# Shaping a minibinder against a phage endolysin

The target is an endolysin from Caudoviricetes, the tailed phages, or possibly one domain of it: MAQVKGLTTAQVIAAARAGREGVSKSYNIQTYAVDDFRARYGYSGAPVGRMPESWARIFRERYGLGKVSQVLISFQTAIAWKDADYGWVMPNVTYSIITTTKHQGPARGGWNNPGLGDIVSPAMPWDATLDDARRVLSGELIFTRAGKWGNGKWNGTRPGPNYIPEGA

The starting design has 63 residues: MKKLTLEELVDLMMYNGLAALEYLYEFEREYGKDFSFNINDIDDYEDMFKLIRKMERVNEKHQ

The two are predicted to dock like this:
């Protein structure tokens, strides 16, 4: 029997995959259906928390358009969301050691554990424009990095797998 | 191994969790007699700052 409160991290992630509410014992990781989140916490605002600005903007847009059905929240940040058009989106962003290792890792899963299931994990600079962020999320645009992990040095863009050439 | 200031260590732990984890393993390898950690014991920011203070004491001991 799945509990709403007092869950382990793995159980919270499983609840998220199932579209259910779940809260860890410490409240450090939580998941909600978006309607339940708004009813519970009295906010119409998206749980952007510590998202880089580019991610906060595109997430707010998806949230405001009614495209987000489920959120997985690490502390105050929706580190992943279920998008009507893209499935589970987990931005390729490095956060605190706790969020990164204890929440994003298990949510990503592996071949022995499902995590959130199939996810898309695109990356972009903190200051990417909203138009570029839309194209990153849709798979039309890829930002390239010269640096290590997450917040490394960005050095250009290239067409993504869903790029639509002019005149198509 | 590069010795980080308190400010640098806090910044790493707060904003680059993967680099922070790599640094922790390197720190444990360097100072293993005087330092150990288990990532599973770190569940909130209070635990994180306790770990940072523990590392600071090791750094002070090995100046």
């Amino acid at each position: 029997m799945a509990q709403v409160k007092g869950l382990t991290t793995a159980q919270v992630i499983a609840a998220a995959r199932a579209g259910r509410e779940g809260v860890s014992k410490s409240y450090n990781i939580q998941t909600y259906a978006v309607d339940d989140f708004r009813a519970r916490y009295g906010y119409s605002g998206a749980p952007v928390g510590r998202m880089p600005e580019s991610w906060a903007r595109i997430f707010r847009e998806r949230y405001g358009l009614g495209k987000v059905s489920q959120v997985l929240i690490s502390f105050q940040t929706a580190i992943a969301w279920k998008d009507a058009d893209y499935g589970w989106v987990m931005p390729n962003v490095t956060y605190s050691i706790i969020t990164t290792t204890k929440h994003q890792g298990p949510a990503r899963g592996g071949w022995n554990n499902p995590g959130l299931g199939d996810i898309v994990s695109p990356a972009m600079p903190w200051d990417a424009t909203l138009d570029d962020a839309r194209r990153v999320l849709s798979g039309e645009l890829i930002f390239t990095r010269a640096g290590k992990w997450g917040n490394g040095k960005w050095n250009g863009t290239r067409p993504g797998p869903n790029y639509i050439p002019e005149g198509a | 191994m590069k010795k980080l200031t308190l400010e640098e260590l806090v910044d790493l732990m707060m904003y680059n969790g993967l680099a922070a984890l790599e640094y922790l393993y390197e720190f444990e390898r360097e100072y293993g007699k005087d330092f150990s950690f288990n990532i599973n014991d770190i569940d909130d920011y209070e635990d994180m700052f306790k770990l940072i203070r523990k590392m600071e004491r090791v750094n002070e001991k090995h100046q």

Its first helix and the following loop form backbone hydrogen bonds with the target's Y95, S96 and I97. Binder residues M13, A20, I39 and M48 gather around that I97, while D43 pairs with the target's K102. All structures and binding effects here are model predictions, not experimental findings.

Each variant is built on, and compared with, the best design so far, called the incumbent. Swaps are always in the binder, and the partners they touch are always in the target.

## A to L at position 20, L to F at 21, E to D at 22

What happens in helix 2, where A20 rests on I97, L21 grazes I97 and T101, and E22 bonds to K148 and W149? Predicted binding is sharply reduced. No reliable pose emerges; the larger side chains may crowd I97.

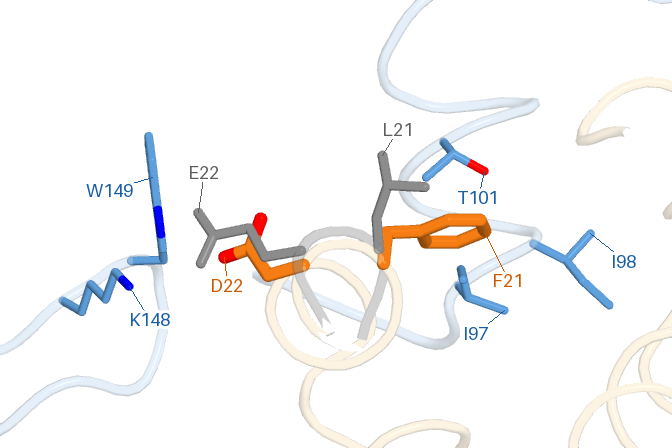
Binder D22 and F21 overlaid on the earlier pose near I97, K148 and W149, with old side chains gray, new ones orange and target residues blue. Here and below, any dashes link polar atoms that lie close in one sampled model; the text counts only contacts that most of the models share.

## N to D at position 40, D to N at 43, Y to Q at 45

N40 brushes K102, D43 bonds to N28 and K102, and Y45 meets R50, F75 and I98. How do these polar replacements fare? The variant is computed to be unfavorable. Its placement is uncertain, but losing a salt bridge and an aromatic ring could explain the drop.

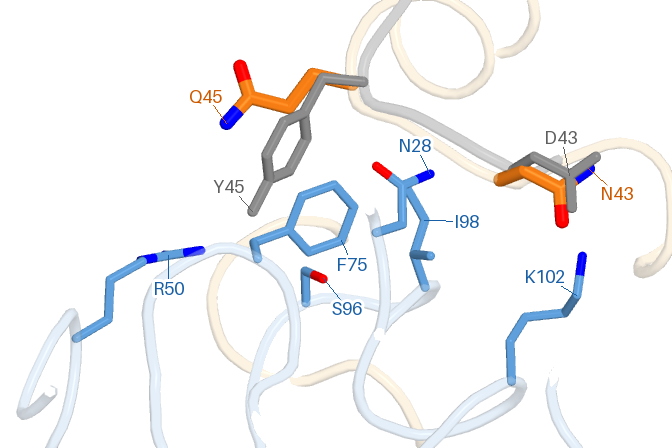
Binder N43 and Q45 overlaid on the earlier pose near R50, F75 and K102.

## Y to W at position 15, G to Y at 17, I to Y at 39

The backbones of Y15, G17 and I39 bond to N151, Y95 and K102 respectively. What do larger side chains bring? Predicted binding is greatly reduced, with no dependable pose. Glycine 17 may allow a turn that tyrosine resists.

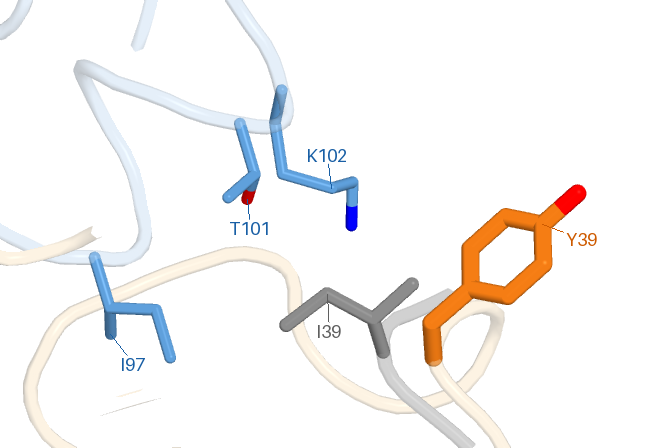
Binder Y39 overlaid on the earlier pose near I97, T101 and K102.

## M to F at position 13, I to L at 42, N to L at 59

What follows when M13 lies against I97, I42 lies against I98, and N59 has no steady partner? Predicted binding is improved, and this becomes the incumbent. F13 keeps the backbone bond and packing with I97, L42 now touches I97 while I39 leaves it, and binder D11 pairs with R158. A rigid ring may cover I97 better, though no swap is isolated.

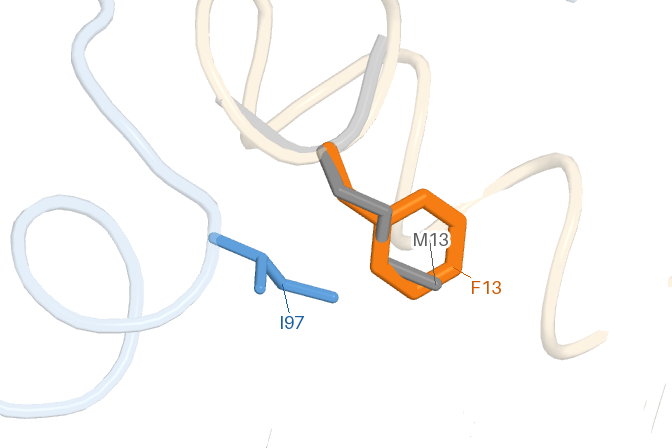
M to F at position 13 beside I97, with the old binder overlaid on the new pose.

## K to H at position 2, F to Q at 13, Y to L at 15

K2 touches G156, F13 covers I97, and Y15 skims R50, T94 and Y95. Do these contacts matter? The swaps are computed to be strongly unfavorable. The pose is unresolved; polar glutamine plausibly makes a poor cover for I97.

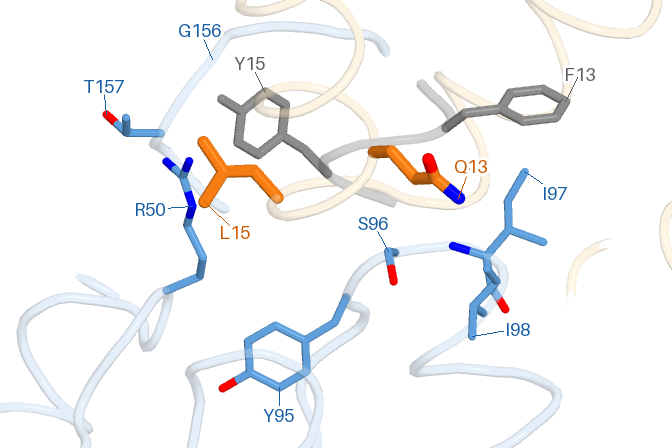
Binder L15 and Q13 near R50, Y95 and I97.

## L to E at position 18, A to E at 19, L to T at 21

How does helix 2 take to polar residues, when L18 touches T94 and T100, A19 touches W154, and L21 touches I97 and T101? The variant is computed to be favorable and takes over as incumbent. E18 forms a salt bridge with R145 and a backbone bond to T94, E19 lies against W149, and T21 retains T101. Acids probably suit this edge, with its basic residues.

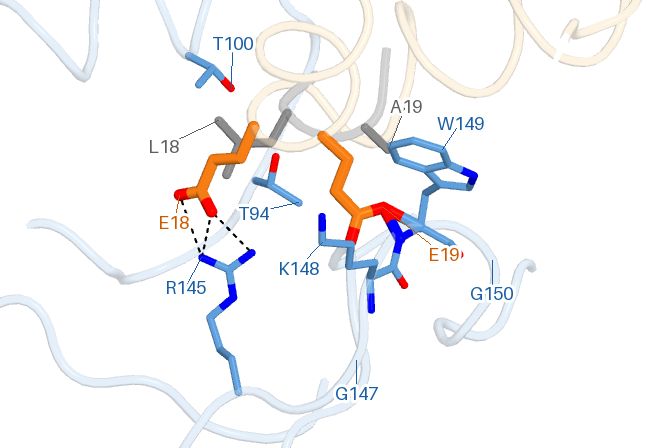
Binder E18 and E19 near T94, R145 and W149.

## Y to W at position 15, E to G at 18, T to L at 21

Y15 now rests on R50 and R158, E18 holds T94 and R145, and T21 meets T101. Which way does this trade go? Predicted binding is reduced. W15 touches R50 and P159, L21 keeps T101, and G18 all but loses contact. Although E19 picks up R145, glycine may unsettle helix 2.

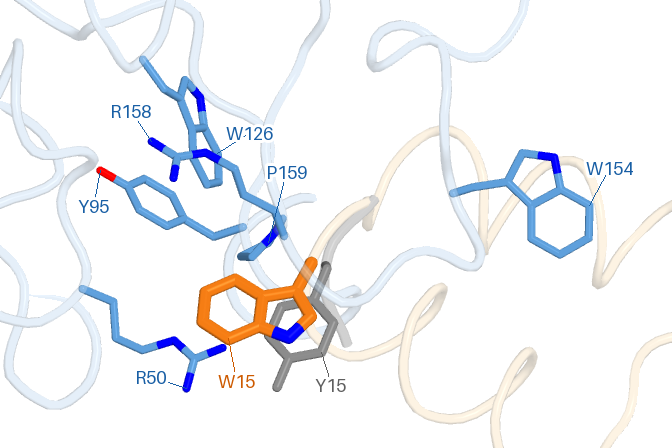
Y to W at position 15 near R50, R158 and P159.

## F to Y at position 13, A to V at 20, N to E at 40

F13 and A20 both press on I97, and N40's backbone bonds to K102. How much room is there? Predicted binding is much reduced, and no clear pose results. The added hydroxyl and branching may fit badly around I97.

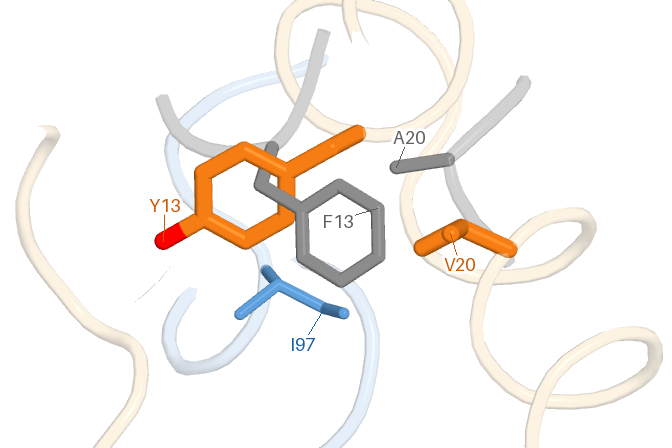
Binder Y13 and V20 beside I97.

## L to H at position 12, E to Q at 19, N to R at 40

What of W149, grazed by L12 and covered by E19, and of K102, bonded to N40's backbone? These swaps are computed to be highly unfavorable. The binder cannot be placed reliably, but added positive charge may clash with this basic surface.

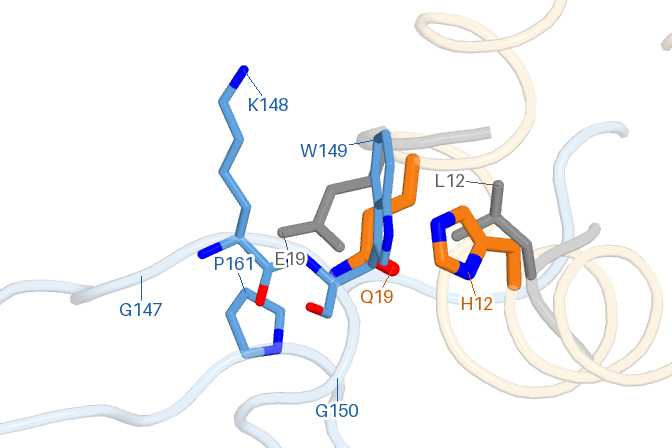
Binder Q19 and H12 overlaid on the earlier pose near K148 and W149.

## E to H at position 18, I to S at 39, D to Q at 43

E18 pairs with R145, I39 touches T101, and D43 pairs with K102. What are those charges worth? Predicted binding is heavily reduced. No trustworthy pose remains, perhaps because the salt bridges go together.

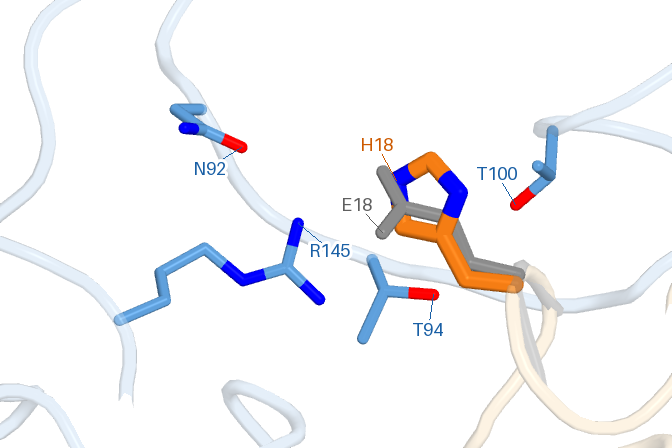
Binder H18 overlaid on the earlier pose near T94 and R145.

## E to D at position 19, Y to A at 45, M to L at 48

E19 sits on W149, Y45 on F75 and I98, and M48 on I97. What do shorter side chains do? The result is computed to be very unfavorable. The pose shifts, A45 has no steady contact, and D19 and L48 only brush the target, suggesting that reach matters.

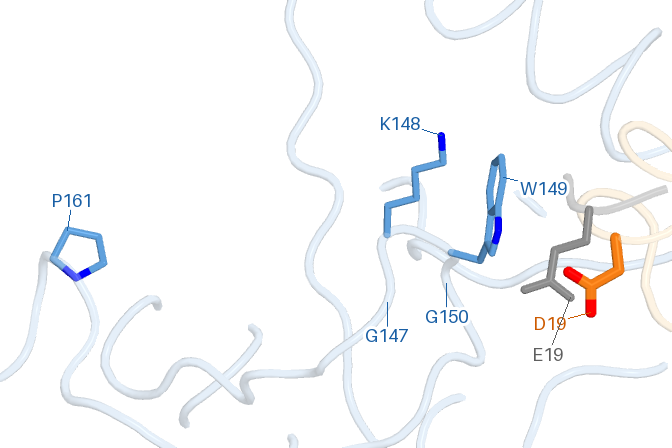
E to D at position 19 near K148 and W149.

## F to M at position 13, E to A at 18, Y to V at 45

How does the binder respond, with F13 on I97, E18 on T94 and R145, and Y45 on F75 and I98? Predicted binding is steeply reduced. M13 keeps I97, but A18 retains only its backbone bond and V45 scarcely reaches I98. Lost packing and charge pairing probably add up.

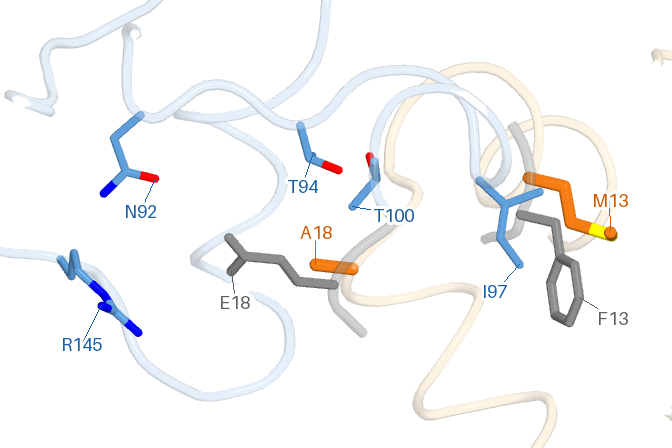
Binder A18 and M13 near T94, I97 and R145.

## F to Y at position 13, E to Q at 18, Y to F at 45

What if the same residues, facing I97, R145 and F75 respectively, give way to close relatives? The variant is computed to be strongly unfavorable. With no settled pose, the cause is unclear, though hydroxyls and charge may matter even when shape is kept.

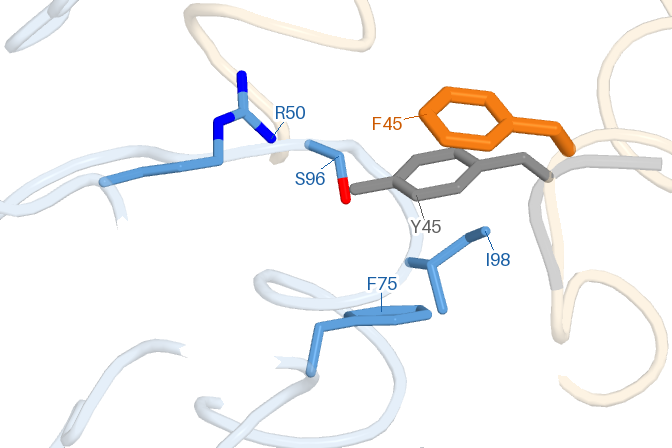
Binder F45 overlaid on the earlier pose near R50, F75 and I98.

## A to Q at position 20, L to Q at 42, D to N at 44

A20 meets I97, L42's backbone bonds to K102, and D44 skims I98. Do amides suit these sites? Predicted binding is greatly reduced, leaving the pose in doubt. Glutamine may be too large and polar beside I97.

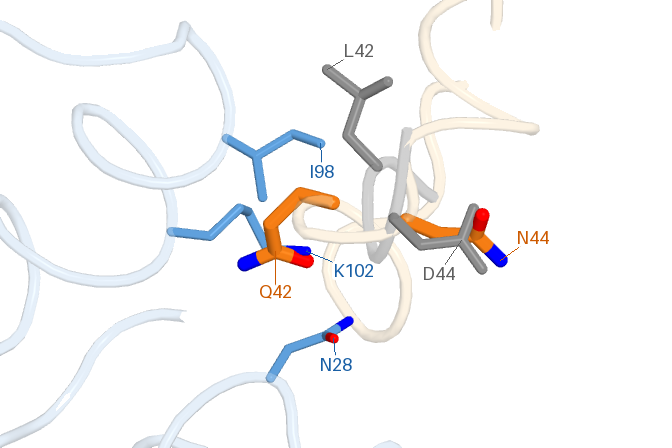
Binder Q42 and N44 overlaid on the earlier pose near I98 and K102.

## N to Y at position 16, E to I at 22, N to Q at 40

N16 lightly touches T94 and Y95, E22 pairs with K148, and N40's backbone holds K102. What should we expect? The swaps are computed to be very unfavorable. No firm pose appears; crowding at 16 and lost charge at 22 are both candidates.

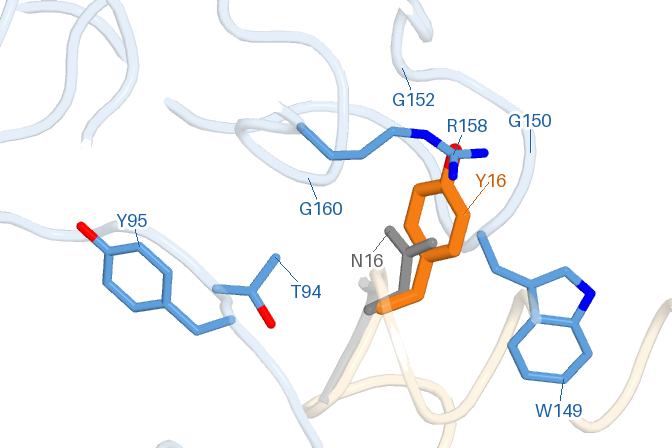
Binder Y16 overlaid on the earlier pose near T94, Y95 and W149.

## Y to W at position 15, N to G at 16, T to L at 21

Y15 lies on R50 and R158, N16 brushes T94 and Y95, and T21 meets T101. How does this combination fare? Predicted binding is improved, giving a new incumbent. W15 nestles against R50, Y95 and W126, G16 bonds to Y95's backbone, and L21 reaches I97 as well as T101. E18 gives up its bonds to T94 and R145.

The same swaps at 15 and 21 lost ground alongside G18, so context matters. Glycine at 16 may let the backbone approach Y95 and seat the tryptophan.

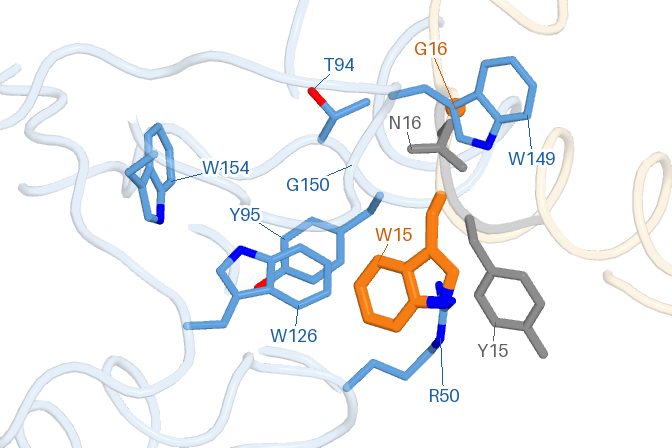
Binder W15 and G16 near R50, Y95 and W126.

## E to I at position 8, L to K at 12, M to G at 14

What happens along helix 1, where E8 has no steady partner, L12 covers W149, and M14 holds R50 and S96? Predicted binding is sharply reduced. The pose is uncertain, but stripping away hydrophobic packing is a plausible cause.

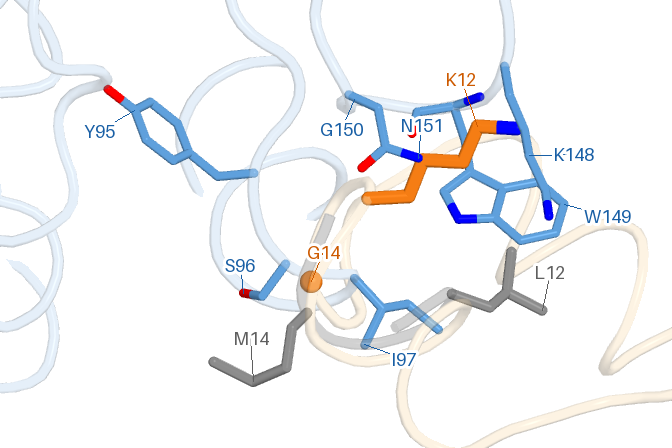
Binder G14 and K12 overlaid on the earlier pose near S96 and W149.

## M to Y at position 14, W to Y at 15, Y to D at 45

M14 holds R50 and S96, W15 touches R50, Y95 and W126, and Y45 meets R50 and F75. What does moving the rings do? It is computed to be highly unfavorable. Y14 loses the bond to R50, Y15 touches R158 instead, and D45 only grazes R50. Charge apparently cannot replace the lost aromatic packing.

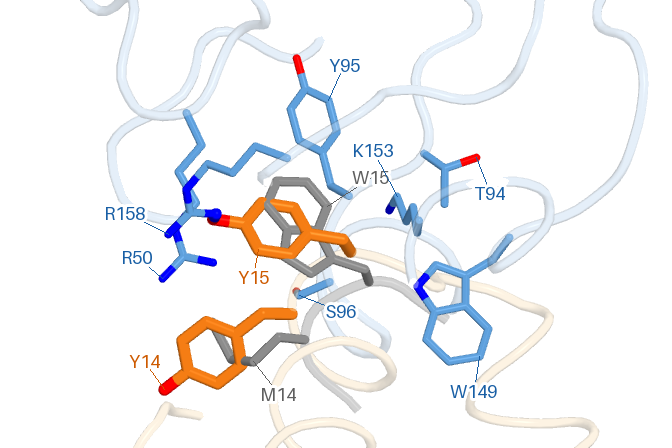
Binder Y15 and Y14 near R50, S96 and R158.

## M to Y at position 14, W to Y at 15, G to N at 16

What if those swaps at 14 and 15 instead accompany a change to G16, whose backbone bonds to Y95? Predicted binding is reduced. Y15 makes only faint contact, N16 rests on T94, and the backbone bonds from 14 to S96 and 16 to Y95 vanish. E18 regains R145, which seemingly does not compensate.

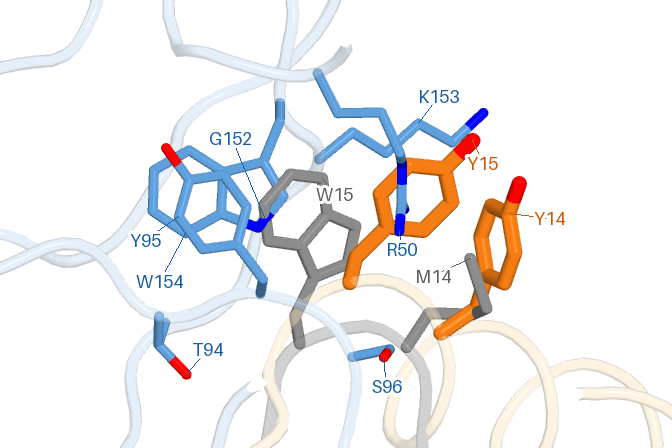
Binder Y15 and Y14 near R50, T94 and Y95.

## What the target asks of a binder

The best design overall is the variant that introduced G16: MKKLTLEELVDLFMWGGEEALEYLYEFEREYGKDFSFNINDLDDYEDMFKLIRKMERVLEKHQ

It carries F13, W15, G16, E18, E19, L42 and L59, with leucine restored at 21. Its predicted binding is greatly improved over the start, and its interface is modelled with confidence.

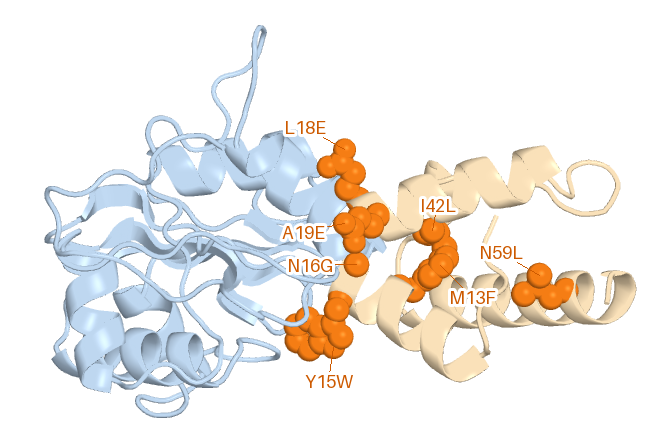
The final complex, with the target pale blue, the binder pale orange and side chains that differ from the start as orange spheres.

The predictions favor close backbone pairing between binder positions 13 to 17 and the target's Y95, S96 and I97, with glycines at 16 and 17. Around the target's I97 they favor a hydrophobic ring of F13, a small A20, L21 and M48. Binder W15 covers the target's R50, Y95 and W126, while L12 and E19 meet W149. Farther along, binder Y45 engages R50 and F75, and D43 and its loop backbone hold K102.

Since swaps came in groups, individual preferences remain inferences. The predictions argue against polar side chains at 13, extra bulk at 20, replacing Y45, and removing acids that face the target's lysines and arginines.